Fitting a minibinder to a bacterial NUDIX hydrolase

The site on this bacterial NUDIX hydrolase poses a mixed chemical problem. Aromatic and aliphatic side chains lie beside strand backbone that can form hydrogen bonds, with acidic and basic residues close by. A binder has to cover the oily surfaces without stranding the polar groups.

The target sequence: MFDEEKPLRHAIVAVIEDGDEVLIIERAPMDTWPGYWSSVTGSLEPGETQQHAIARECLEEVGLRVKPVRKLWESITRRAHFVLHWWQCELAGPREVKADPSEVSDYRWIKRDKLNDIELTFSDSRWFYREVYPRVRHDLEPEA

The starting binder, a helical protein of 64 residues: MTNREILERFLKENGIDVEEFIQHFQSQFADFFKGMSDEEVINFLAGYIASILKDDDDEDYPAR

The two are predicted to dock like this:
């Protein structure tokens, strides 16, 4: 538990799936780390559940309705200011992205097995896609 | 420094108990760690923390 008097802030990371494709977005030019690619990410608001934050951020940033399916992982940021809550999410509506250009400058639906080919992404995201996501997908494999 | 020493220092510097951190992951993600020894779990978590500390790509990156 991350409760040793450090006030940790919480954020969600929405791994949005459509079949074997996963949505990744590029951070807008005026954001920190502009041009970096990752899953949709957003801070929890006071009193907000992780599921609500996922629904809100996906609508705000990419205009998508999603269903949070299950929690996949937690990570802590370099300065231990944030706990990131990684969720598997399925589309609950059309897959057409309507990006908020103040937050998202580009987007791609990428094959799951190509996630490790992203050149400019965060080390935390790269670790998750390489070391965690394949093992969780093992647990979630449907009958082929 | 070993990855384990990096993990332990990081957690202590941030007021996080090492055993509570490991137990949290083992309990919350038990299916992920199924079949792994305690040593293997610790090594996995240490590799994770070492990886994020090597790349200076995120002061507070989830806050946009």
């Amino acid at each position: 538990m991350f409760d040793e008097e450090k006030p940790l802030r919480h954020a969600i990371v929405a791994v949005i799936e459509d079949g074997d494709e996963v949505l990744i977005i590029e951070r807008a030019p005026m954001d920190t780390w502009p041009g970096y690619w990752s899953s949709v990410t957003g801070s929890l608001e006071p009193g907000e559940t992780q599921q609500h934050a996922i629904a809100r951020e996906c609508l705000e940033e990419v205009g998508l309705r999603v269903k949070p399916v299950r929690k996949l992982w937690e990570s802590i940021t370099r300065r231990a200011h944030f706990v990131l809550h990684w969720w598997q999410c399925e589309l609950a509506g059309p897959r057409e992205v309507k990006a908020d250009p103040s937050e998202v400058s580009d987007y791609r639906w990428i094959k799951r097995d190509k996630l490790n080919d992203i050149e400019l992404t965060f080390s935390d995201s790269r670790w998750f896609y390489r070391e965690v996501y394949p093992r969780v997908r093992h647990d979630l494999e449907p009958e082929a | 420094m070993t990855n384990r020493e990096i993990l332990e220092r990081f957690l202590k510097e941030n007021g996080i108990d090492v055993e509570e951190f490991i137990q949290h992951f083992q309990s919350q993600f038990a299916d992920f760690f199924k079949g792994m020894s305690d040593e293997e779990v610790i090594n996995f978590l240490a590799g994770y923390i070492a990886s994020i500390l090597k790349d200076d790509d995120d002061e507070d990156y989830p806050a946009r």

Every structure and outcome here is inferred by computation, with nothing measured. Each design is compared with the parent sequence, meaning the best so far, and replaces it only by coming out ahead. Substitutions are always in the binder.

What do F10K, F25A and F32N do together? F10 rests on the target's I76 and A80, F25 on W73 and E74, and F32 on W73, V132, R135 and V136. Result: the design falls far behind in the prediction, with no reliable placement. Losing so much nonpolar surface probably hurts, though no single substitution can be blamed.

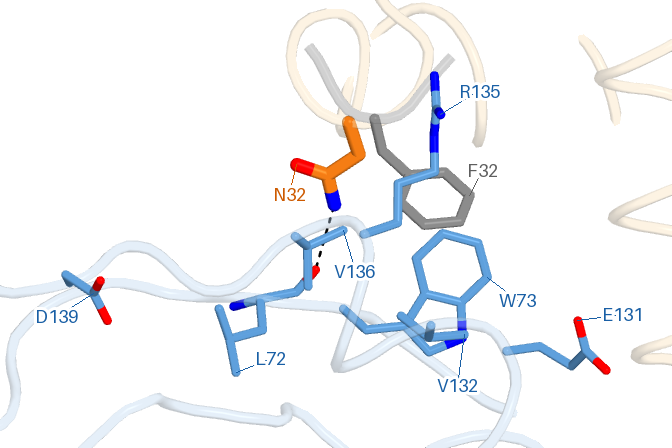
F32N near target W73, V132 and V136, with the old side chain gray, the new one orange and target residues blue. Here and below, any dashes link polar atoms that lie close in one sampled model; the description keeps to bonds found in a majority of the models.

How does Y61F fare? Y61, in the binder's tail, touches target T77, L84 and F122 and hydrogen-bonds to D124. Result: the prediction is about level, so Y61 stays. Phenylalanine loses the hydrogen bond but keeps L84 and F122 and adds S38, T41 and W86, which may compensate.

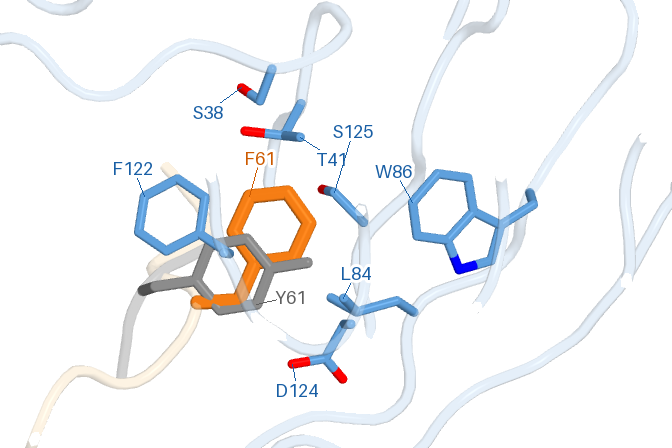
Y61F with target T41, L84, W86, F122 and D124.

What about E59D, at a tail residue that only grazes target W33, R78 and R79? Result: the model sees no real difference, and E59 remains. The shorter acid hydrogen-bonds to the backbone of R78 and R79, without apparent benefit.

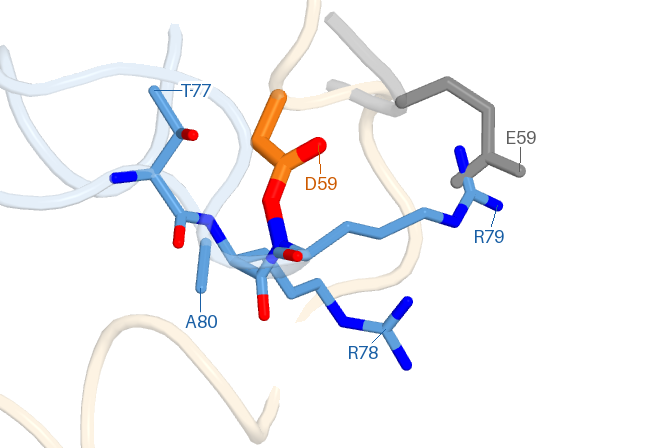
E59D beside target T77, R78 and R79.

What happens with N14T, L45K and D60S? N14 hydrogen-bonds to target K6 and touches A80, L45 lies against W73, and D60 hydrogen-bonds to H81 beside F82. Result: by the model, binding is far less likely, and the pose is uncertain. A charge replacing leucine against tryptophan is one plausible cause, but the lost polar contacts could also matter.

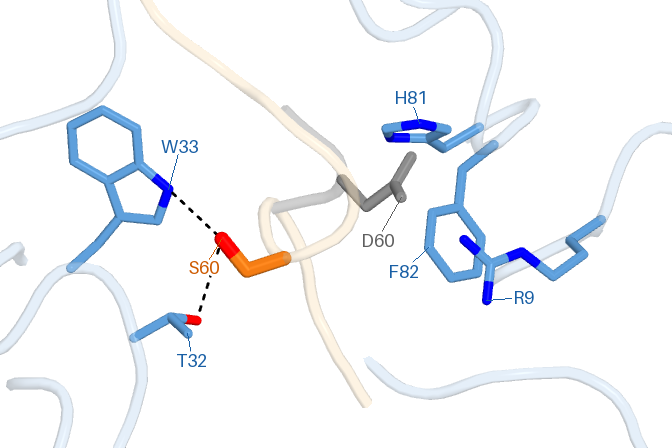
D60S near target H81 and F82.

How does Y48F compare? Y48, in the third helix, contacts target S75 and W127 and hydrogen-bonds to the backbone of I76. Result: it comes out ahead in the prediction and joins the parent sequence. F48 keeps S75 and W127 and adds W73. A plain ring seems to suit these tryptophans well enough to outweigh the lost bond.

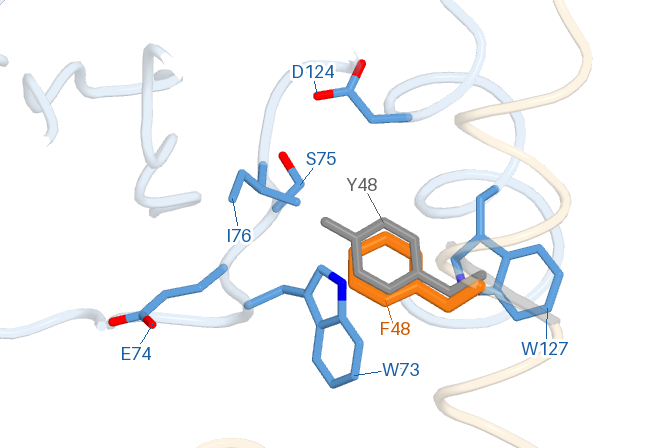
Y48F among target W73, S75, I76 and W127.

What does Y61S do? The tyrosine still meets target T77, L84, F122 and D124, and its backbone bonds to R27. Result: this design is less likely to bind, by the model. Serine merely brushes F82. Since phenylalanine was tolerated, the ring's bulk appears to matter more than the hydroxyl in this pose.

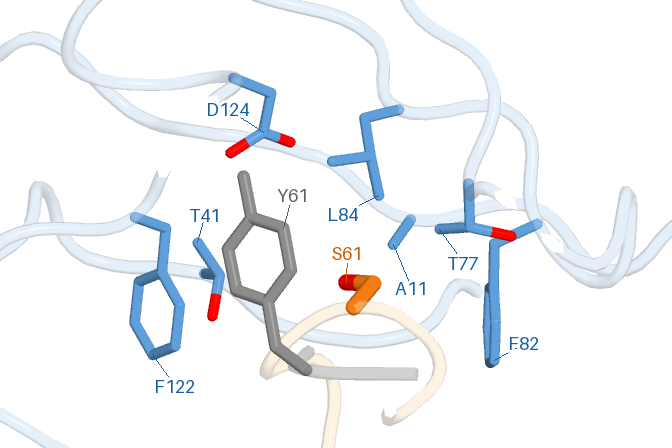
Y61S with target F82, L84, F122 and D124.

What comes of F25I, G47L and D60L? F25 sits on target W73 and E74, G47 hardly reaches W127, and D60 bonds to H81. Result: the prediction puts the design far behind and cannot place it with confidence. A lost ring, crowding at the former glycine or a lost hydrogen bond could each contribute.

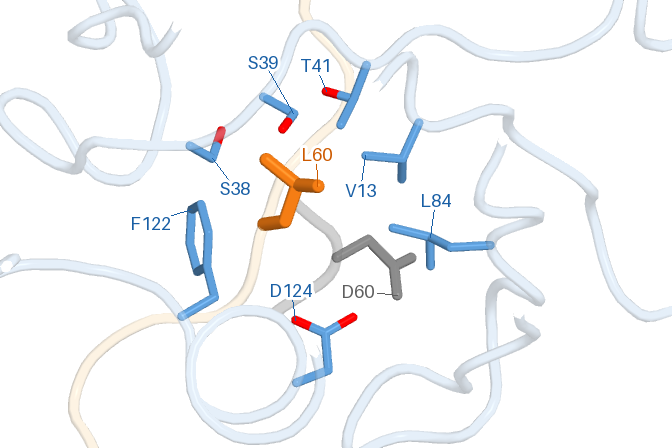
D60L laid onto the earlier design's pose, near target T41, L84, F122 and D124.

And V18F, at a second-helix position with no consistent target contact? Result: the model finds it more likely to bind, and it is carried forward. F18 makes no consistent contact either, and binder D55 loses its hydrogen bond to target S123. The contacts do not explain the gain.

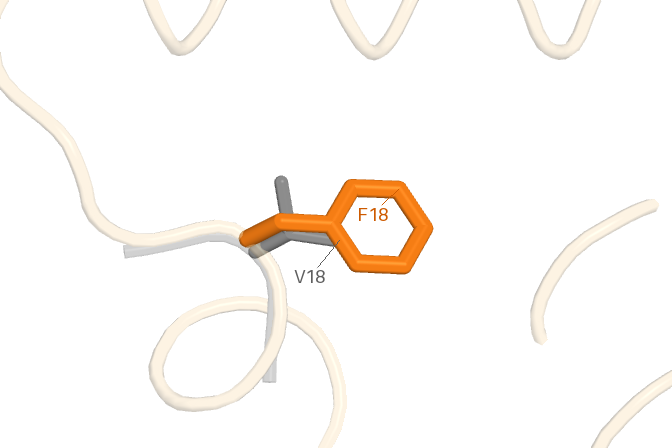
V18F, with no target residue close enough to draw.

What do F29N and F32L do as a pair? F29 lies along target K71 to E74, while F32 covers W73, V132, R135 and V136. Result: the pair comes out ahead in the prediction, and both are kept. N29 hydrogen-bonds to the backbone of E74, and L32 covers the same nonpolar patch. Binder F25 shifts from target W73 toward S75. A polar partner for the strand, next to a retained hydrophobe, may explain the gain, but neither substitution is tested alone.

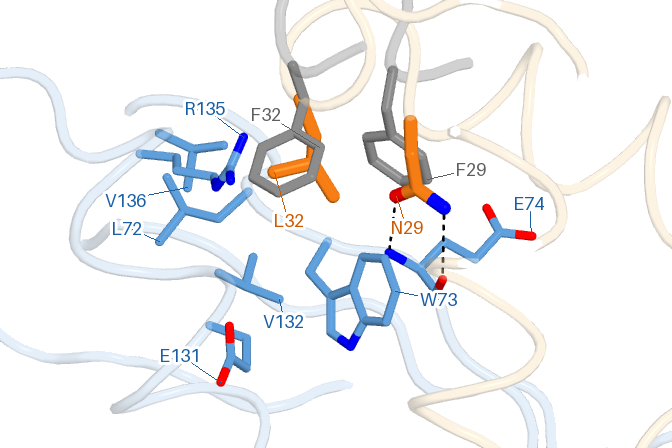
F29N and F32L with target W73, E74, V132, R135 and V136.

How do F44A and I52V fare? F44 spans target W73, W127, E131 and V132, and I52 contacts R78, S123 and D124. Result: binding becomes far less likely by the model, which finds no dependable pose. Both side chains shrink, probably leaving gaps along the third helix.

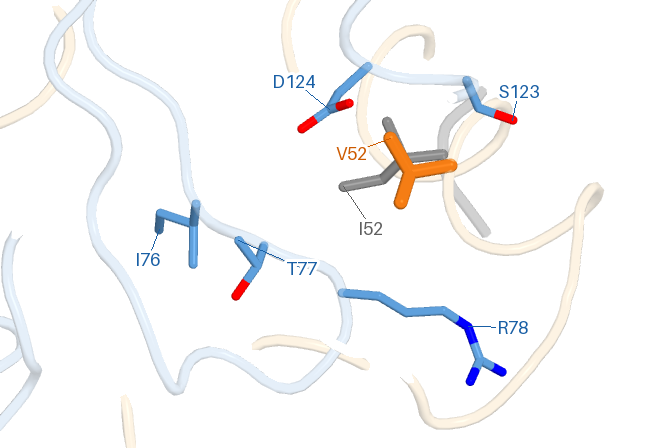
I52V near target R78, S123 and D124.

What about the charge reversal E59K? E59 now touches target T77 and R78 and sits close to the like-charged D124. Result: the prediction hardly moves, and the parent sequence stands. K59 reaches W33, Y36 and F122 instead, hydrogen-bonding to Y36, while neighbouring tail residues gain some bonds and lose others. The tail seems able to rearrange around either charge.

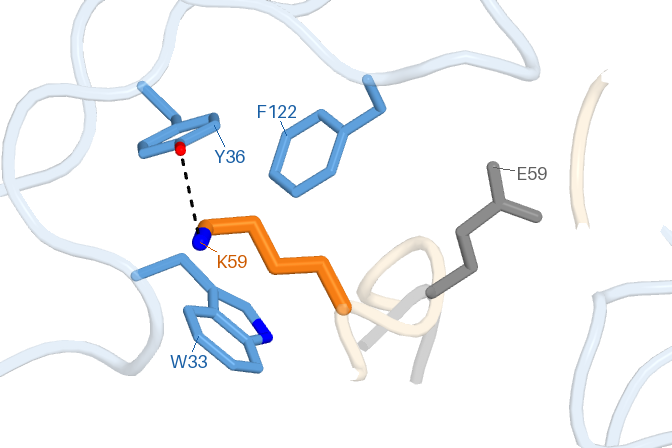
E59K with target W33, Y36 and F122, the old binder laid onto the new pose.

What does F25Y do, where the ring lies along target E74, S75 and I76? Result: this design lands far behind in the prediction. Y25 hydrogen-bonds to the backbone of E74 and I76, but loses its nonpolar contact with I76, and binder N29 no longer rests against E74. The hydroxyl may force a poorer fit, so new hydrogen bonds are no guarantee of improvement.

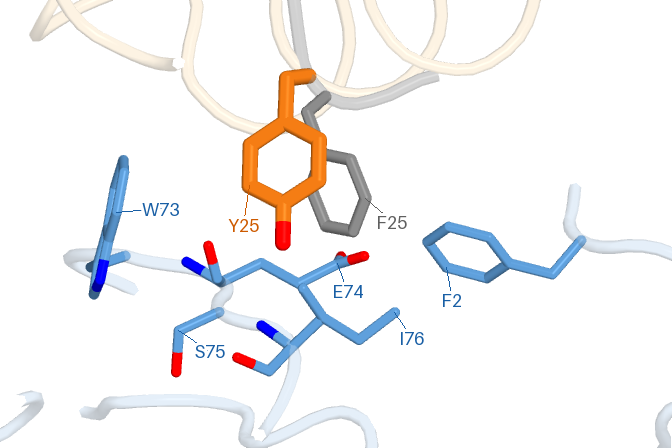
F25Y beside target W73, E74, S75 and I76.

How do F10W, P62K and A63V compare? F10 touches target I76 and R78, P62 sits against A11, F82 and L84, and A63 meets F82. Result: by the model the design is more likely to bind, and it becomes the parent sequence. W10 keeps I76 and hydrogen-bonds to the backbone of R78. K62 forms a salt bridge with D124 and a hydrogen bond to S125, while V63 fills in against A11, G42, S43 and F82. Binder Y61 leaves F122 and D124. Pairing the target's acid with lysine looks favourable, but the credit cannot be divided.

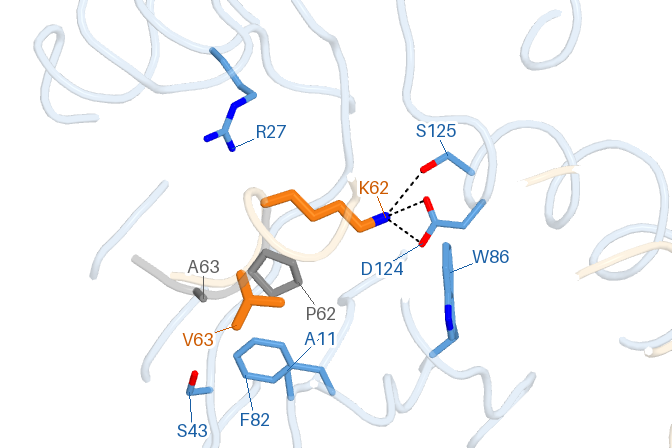
P62K and A63V with target A11, S43, F82, D124 and S125.

What happens with N14D, where the asparagine rests on target A80? Result: it falls behind in the prediction. D14 holds no lasting contact, and binder I52 loses its backbone bond to R78. A charged group may prefer water to the alanine surface.

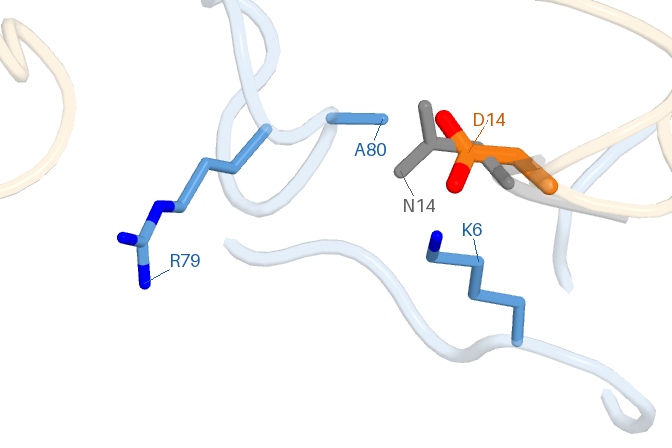
N14D near target K6, R79 and A80.

How does F21M fare, given that F21 contacts target F2 and I76? Result: the model rates it less likely to bind. Methionine only skims M1 and F2, suggesting that a flexible chain cannot replace the broad, rigid ring.

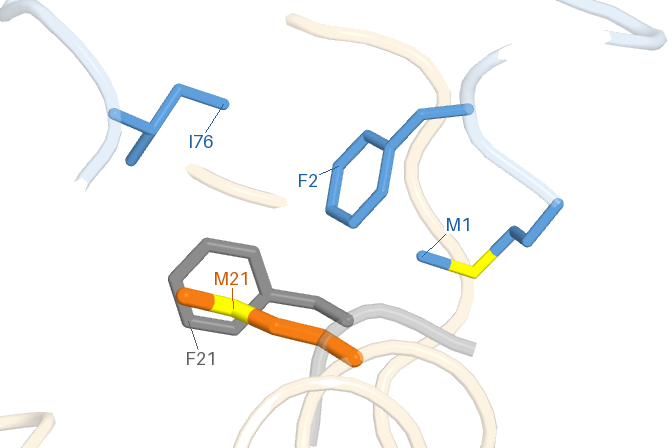
F21M with target M1, F2 and I76.

What do Q28N, F44K and E59K do together? Q28 touches target E74, F44 spans W73, W127, E131 and V132, and E59 lies by T77, R78, F122 and D124. Result: the design is far behind in the prediction. N28 still meets E74, and K59 moves to W33 and Y36. K44 gains a salt bridge with E131 but gives up W73 and V132. That lost cover is the likeliest cause, as E59K was neutral in an earlier parent, though F44K is not isolated.

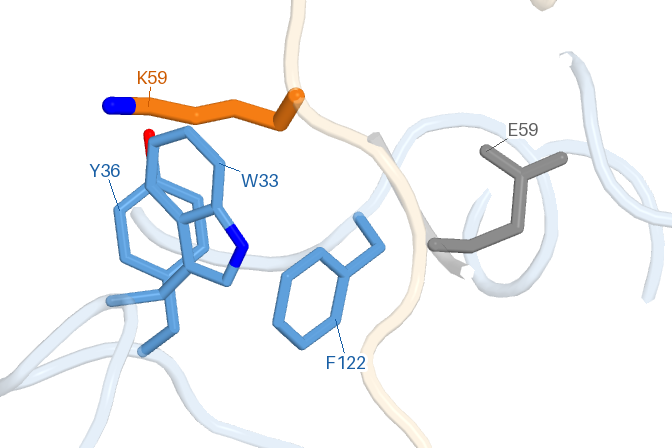
E59K with target W33, Y36 and F122, the old binder laid onto the new pose.

The best design carries F10W, V18F, F29N, F32L, Y48F, P62K and A63V. It is far ahead of the start in the prediction, with a confidently modelled interface.

Its sequence: MTNREILERWLKENGIDFEEFIQHFQSQNADLFKGMSDEEVINFLAGFIASILKDDDDEDYKVR

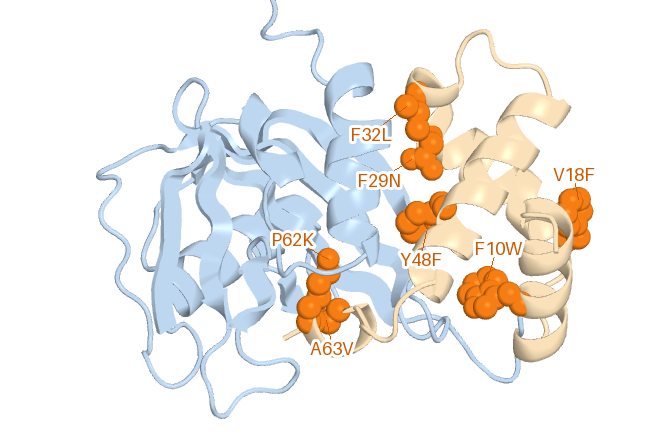
The final complex, target pale blue and binder pale orange, with side chains that differ from the start as orange spheres.

The predictions favor nonpolar cover over the target's W73, W127 and V132, supplied by binder L32, F44 and F48, with I52 alongside at R78. They favor phenylalanine at binder positions 21 and 25, against target F2 and I76, and neutral asparagine at 14. F18 helps for reasons the contacts leave open.

Around that core, the favored designs offer well-placed polar partners: binder W10 and N29 for the backbone of target R78 and E74, and K62 for D124, with V63 against F82. These arrived in combinations, so their individual worth is uncertain. Position 59 tolerates either charge, while 61 preferred a ring to serine before the tail rearranged.

The predictions argue against hydroxyls on the rings at 25 and 48, an acid at 14, methionine at 21, and combinations that shrink the core side chains or make them charged.